Engineer: The target is a DUF2541 family protein from Pantoea, and the site is a set of strands and neighbouring loops.

Target: MLKKIILITSLIGLSAPAFAATQCGPFNLRTDKSGWFSVNGERAKTQKITFSKEKGDYANATVKLLVKNSKAPGMVDMELTNLEGKGLLRAQIVRTSQSQIRIRGLYDCEPAK

Starting binder: MSEEERERAKKLFKELAEFLLKKLKEILGKDKTPKSVIVEPYDPKYGGKPPKGIGGYGPRIIIEFDKNIEDPDKILEDVKKAIEEFEKKKLQ

Here is the predicted structure of the unmutated complex.
């Protein structure tokens, strides 16, 4: 029902994916068909999604991810904040072997591909 | 940790933070210098290997940038090497 109502009032075709692939600096974020996040091809180990408006409205959501770093040993701790479809990614590269080194960056997000 | 050990650690952490900032300025240039370099005591809740002994340099190091970073993993490697250099000079 809701999809058909949106289709009637929308300029875009049948349905949109829940989360469109997004590039935030060096990080490519996307979801699989189940809605689970991957970052640069690494499936997130944990994710926590909070919607500030309707459930499932990724244009207004905060996504917290912990994911294996694809380019070096360690983890990446991430927080994507989408507000009215504009995304900002706070990402922290975390080394866990000898020192607790954290490289924190703030990345503007754009549609991928 | 005793009060004397805490004071020594604070001094070493401050020196390490200043050293890292200087090295990163040399490596990245003035336009890409980090917003802050913070060195704090090791905290097991954030993982990693605890430092050996009182003089170990396994502290929590936070380097924050206020702009896009093209290659954060290279910066991590540069920081790791700088810490090793600092340790050789201070903890021989």

Analyst: The binder's second strand pairs with target Gln100 to Arg104, while its second helix covers target Ile93, Ile101 and Ile103. All structures and outcomes here are computed, not measured. Each round modifies the parent sequence, the best design so far.

Engineer: Could Y42H+R60F+N68W cost the binder some of its grip?

Analyst: Yes, the predicted grip loosens. Binder Trp68 leaves target Tyr107 for the Pro26 and Asn69 region, binder His42 loses target Gln100, and the pose moves. No single substitution can be blamed.

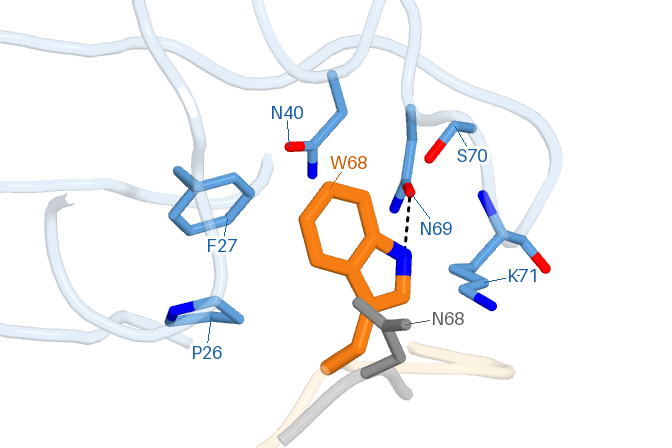
N68W near target Pro26, Phe27 and Asn69, with the old side chain gray, the new one orange and target residues blue. Here and below, any dashes link polar atoms that lie close in one sampled model; the text counts only contacts that most of the models share.

Engineer: Is binding impaired by G48N+P72W?

Analyst: Yes, predicted binding is impaired. Binder Pro72 rests on target Pro26 and Ile93; tryptophan reaches target Phe27 and Ile103, and its bulk may explain why the binder repositions. Binder Asn48 makes no lasting contact.

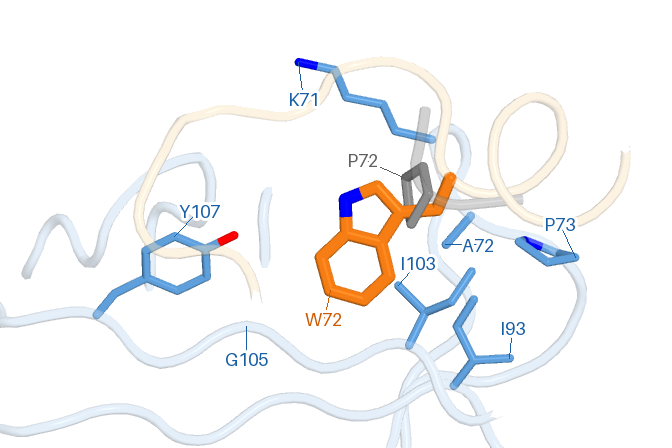
P72W near target Ala72, Ile93 and Ile103.

Engineer: How does binding shift, if at all, with D73I?

Analyst: It shifts sharply downward in the prediction. Binder Asp73, on the helix, hydrogen-bonds to target Asn69. An isoleucine side chain cannot, which may be why no reliable complex emerges.

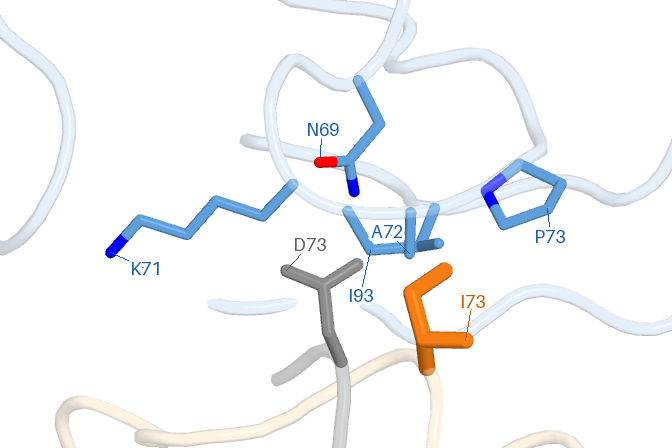
D73I near target Asn69 and Lys71.

Engineer: Give a verdict on P59L+N68Y: tighter, looser or the same?

Analyst: Much looser, as modelled. In the parent, binder Pro59 grazes target Gln100 and binder Asn68 lies against target Tyr107. The variant cannot be placed with confidence, so contacts offer no explanation.

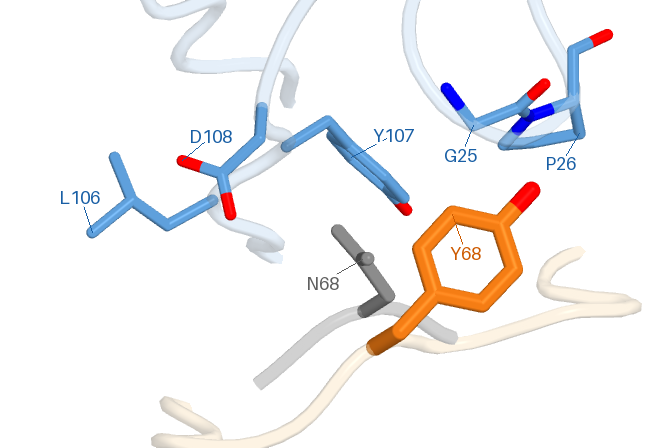
N68Y near target Pro26 and Tyr107.

Engineer: Tell me if G48Q+N68H compromises binding.

Analyst: Yes, predicted binding is severely compromised. Both loop residues grow, at positions formerly beside target Thr96 and Tyr107, and the docking becomes uncertain.

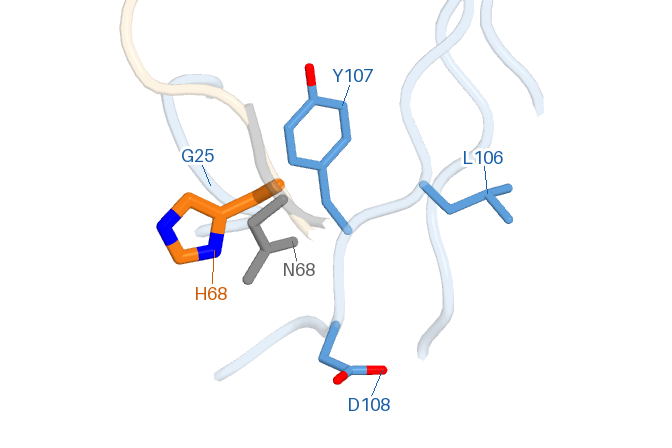
N68H near target Leu106, Tyr107 and Asp108.

Engineer: Could P59A+R60N weaken the grip?

Analyst: No, the predicted grip tightens, and this becomes the parent sequence. Binder Ala59, which has the amide hydrogen proline lacks, gains a backbone hydrogen bond with target Gln100. Binder Asn60 hydrogen-bonds to target Arg102, where arginine brought like charges together. Either could contribute.

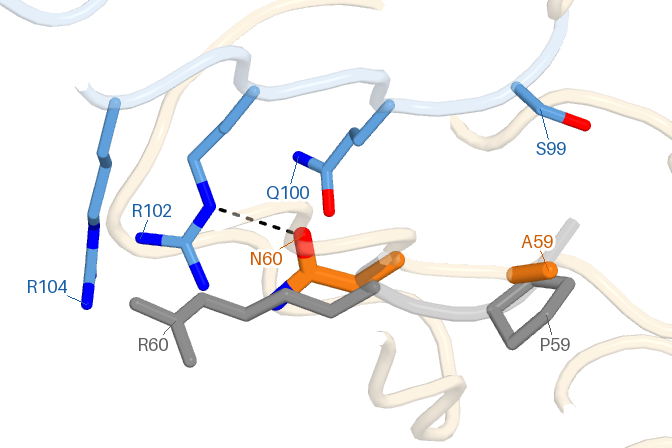
P59A+R60N near target Gln100, Arg102 and Arg104.

Engineer: Is binding impaired by I69V+D73E?

Analyst: Yes, in the prediction. The smaller binder Val69 keeps target Tyr107 but loses Gly105, while binder Glu73 retains the bond to target Asn69. Binder Pro72 comes off target Pro26, so poorer packing is plausible.

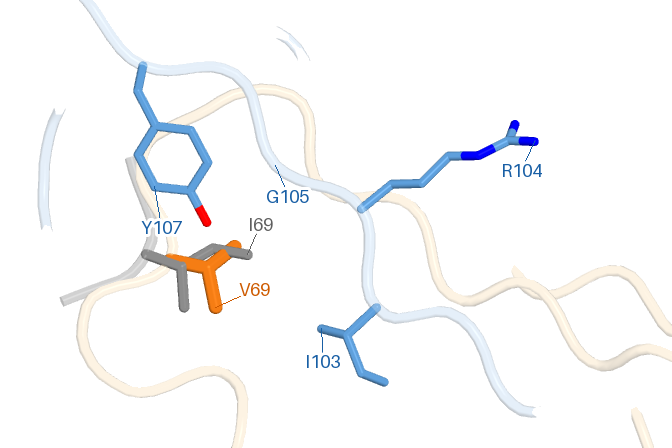
I69V near target Gly105 and Tyr107.

Engineer: Which way does binding move with P72F?

Analyst: Far downward, as computed. The ring reaches target Phe27, Ile103 and Tyr107, but proline's contact with target Pro26 goes, and binder Ile69 stops packing against target Tyr107. A large residue here probably crowds its neighbours.

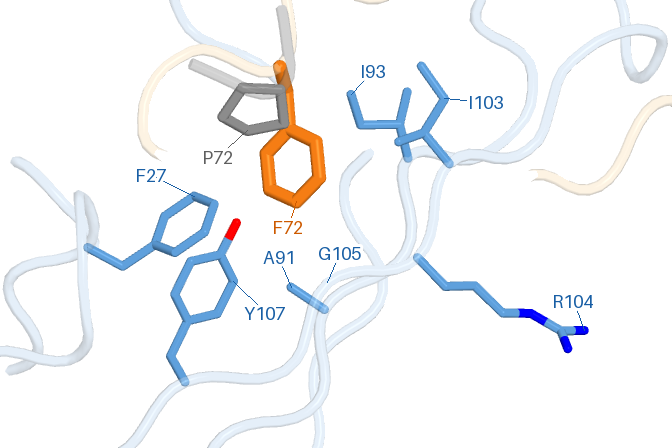
P72F near target Phe27, Ile93 and Tyr107.

Engineer: Your verdict on D73K+K80E: tighter, looser or the same?

Analyst: Looser, by prediction. Binder Lys73 forfeits the bond to target Asn69, and the pose changes. Binder Glu80 removes a positive charge near target Arg95 but only brushes target Ile101.

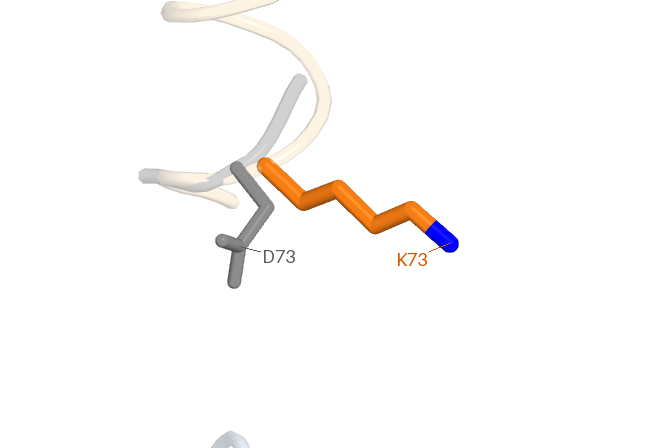
D73K, with no target residue near enough to be drawn.

Engineer: Tell me if E64Q compromises binding.

Analyst: Yes, modelled binding is compromised. Both side chains lie against target Arg104 from the binder's strand, which suggests the negative charge matters beside that arginine.

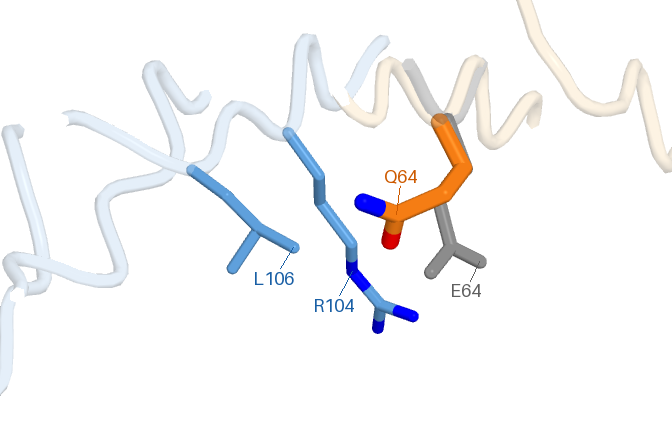
E64Q near target Arg104 and Leu106.

Engineer: Could I61R+I69L cost some grip?

Analyst: Yes, the predicted grip loosens greatly, leaving no dependable pose. Binder Ile61 sits in the paired strand against target Ile101, where a charge probably fits badly, though reshaping binder Ile69 beside target Tyr107 may also matter.

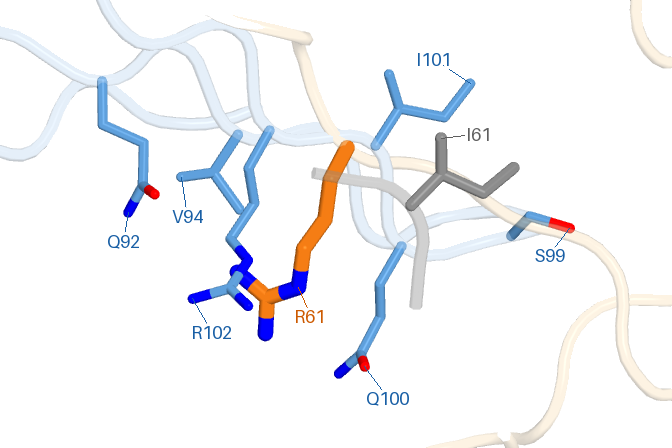
I61R near target Gln100, Ile101 and Arg102.

Engineer: Is binding impaired by N60Y+N68R+K80Y?

Analyst: Yes, heavily, in the prediction. Bulkier residues replace those touching target Arg102, Tyr107 and Arg95, respectively. Without a trustworthy pose, the cause stays open.

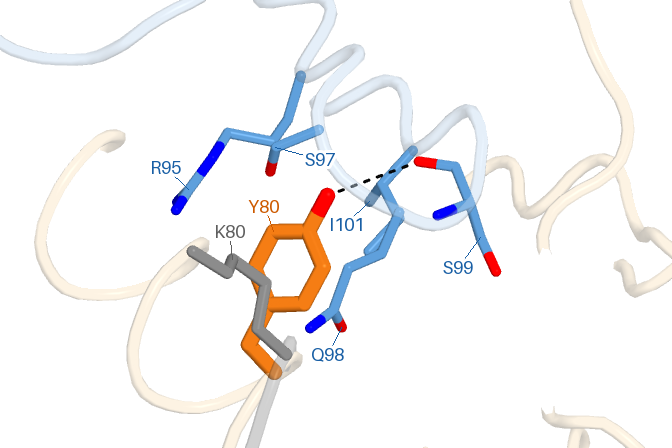
K80Y near target Arg95, Ser97 and Ile101.

Engineer: How does binding shift, if at all, with I69F?

Analyst: Predicted binding shifts upward, giving a new parent sequence. Binder Phe69 only skims target Tyr107, which isoleucine packed against. The benefit may come from its loop neighbours: binder Lys67 gains a salt bridge with target Asp108, and binder Asn68 a backbone bond with target Leu106.

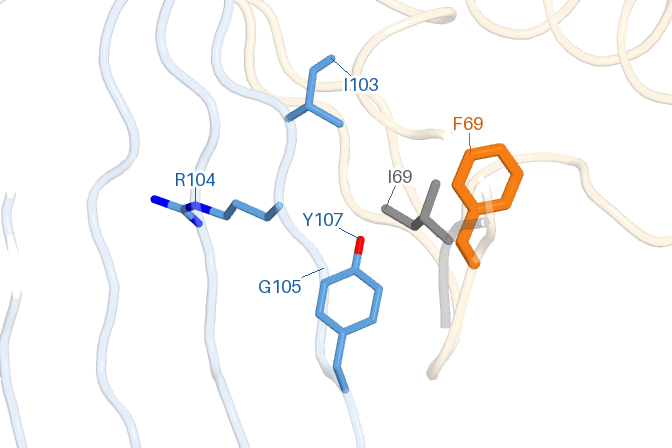
I69F near target Gly105 and Tyr107.

Engineer: Give a verdict on K52E+I54F+N60G.

Analyst: Much looser, as modelled. Binder Gly60 loses the hydrogen bond to target Arg102 and may make the strand too flexible. The two new loop residues find no stable partner, and binder Gly53 loses its backbone bond with target Gln98.

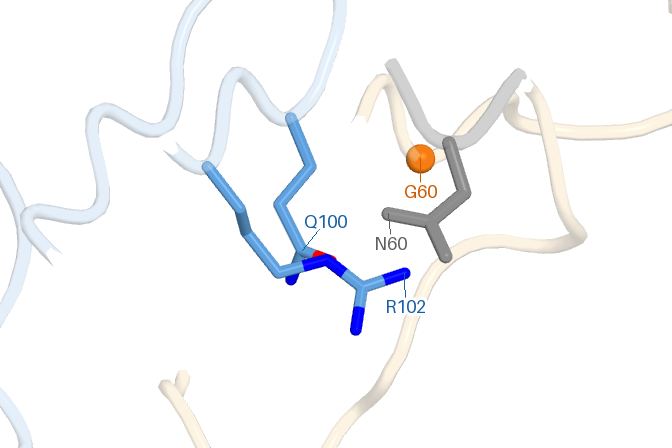
N60G near target Gln100 and Arg102.

Engineer: Tell me if Y46A compromises binding.

Analyst: No, predicted binding is about the same. Binder Tyr46 touches and hydrogen-bonds to target Arg102, while alanine does neither, so that loop contact seems dispensable. The parent sequence stays.

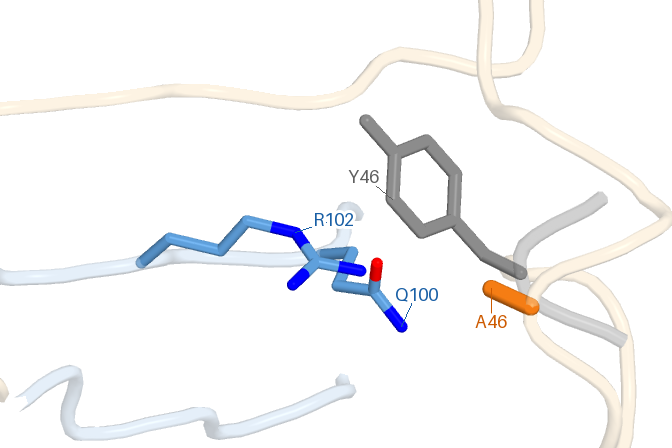
Y46A near target Gln100 and Arg102.

Engineer: Could P51H+E64L+N68K cost the binder some grip?

Analyst: Yes, the modelled grip loosens. Binder Leu64 offers target Arg104 no opposite charge, binder Lys68 loses the bonds to target Leu106 and Asp108, and binder His51 leaves target Gln98 and Ser99. The whole binder also moves, obscuring their separate effects.

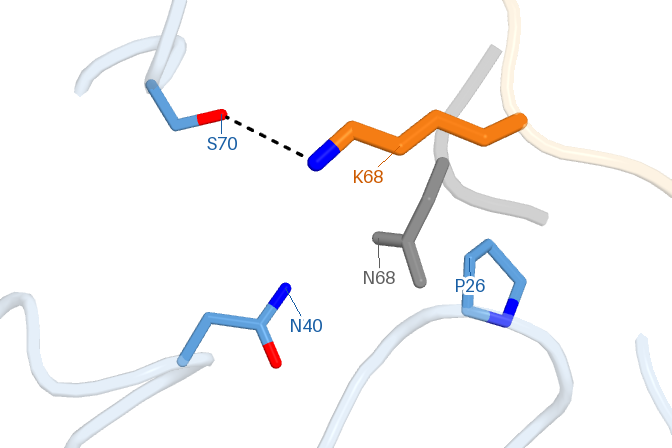
N68K near target Pro26, Asn40 and Ser70.

Engineer: Is binding impaired by I62R?

Analyst: Yes, predicted binding is greatly impaired. Binder Ile62 lies against target Arg102 and Arg104. Arginine keeps those contacts but adds a positive charge beside both, so repulsion is the likely cause.

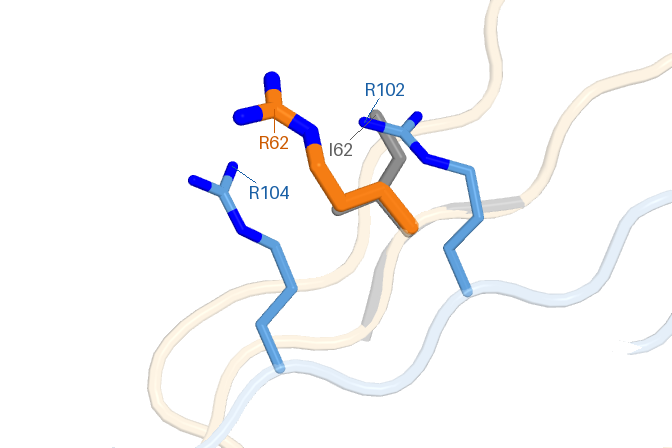
I62R near target Arg102 and Arg104.

Engineer: How does binding respond to K52I+E64D+L76Y?

Analyst: It shifts downward, as computed. Binder Tyr76 loses leucine's contact with target Ile93, and binder Ile63 comes off target Ile103, suggesting disturbed hydrophobic packing. The shorter binder Asp64 still reaches target Arg104 and binder Ile52 has no steady partner, but either may share the blame.

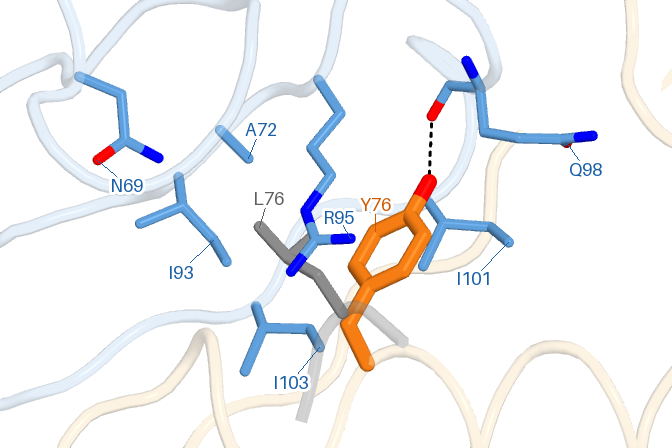
L76Y near target Ile93, Arg95 and Ile103.

Engineer: And N60R+F69I+K80E: tighter, looser or the same?

Analyst: Tighter, by prediction, and all three are kept. Binder Glu80 replaces a like-charge pairing with a salt bridge to target Arg95 and a hydrogen bond to target Ser97, neither seen when it accompanied D73K. Binder Ile69 again covers target Gly105 and Tyr107, while binder Arg60 returns a positive charge beside target Arg102. The salt bridge plausibly helps, but is not tested alone.

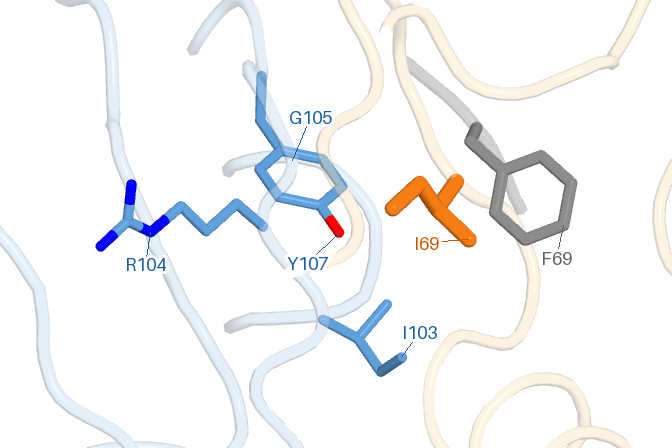
F69I near target Gly105 and Tyr107.

Engineer: Which design ranks best overall?

Analyst: That one, predicted to be far better than the start. With binder positions 60 and 69 back to their starting residues, its net change is P59A+K80E.

Final binder: MSEEERERAKKLFKELAEFLLKKLKEILGKDKTPKSVIVEPYDPKYGGKPPKGIGGYGARIIIEFDKNIEDPDKILEDVEKAIEEFEKKKLQ

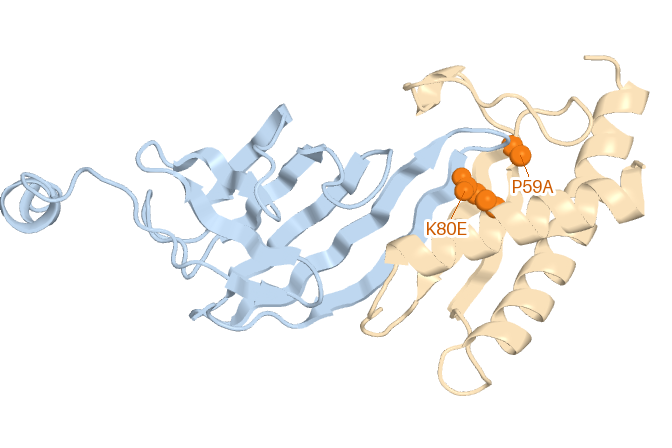
The final complex, with the target pale blue, the binder pale orange and the side chains changed by P59A+K80E as orange spheres.

Engineer: What does this target want from a binder?

Analyst: The predictions favor a strand whose backbone, at binder positions 59, 61, 63 and 65, pairs with target Gln100, Arg102 and Arg104, with alanine apparently suiting 59. Hydrophobic binder residues Ile61, Ile63, Phe65, Ile75, Leu76, Val79 and Ile83 cover target Ile101 and Ile103. Around them, the favored binder places acids: Glu64 by target Arg104, Asp73 by target Asn69 and Glu80 by target Arg95. Its loop keeps Asn68 and accepts isoleucine or phenylalanine at 69.

They disfavor aromatic bulk at binder position 72, arginine at 62, isoleucine at 73 and loss of the charge at 64. Every variant replacing binder Ile61 or Asn68 also ranks lower, though always with other substitutions present.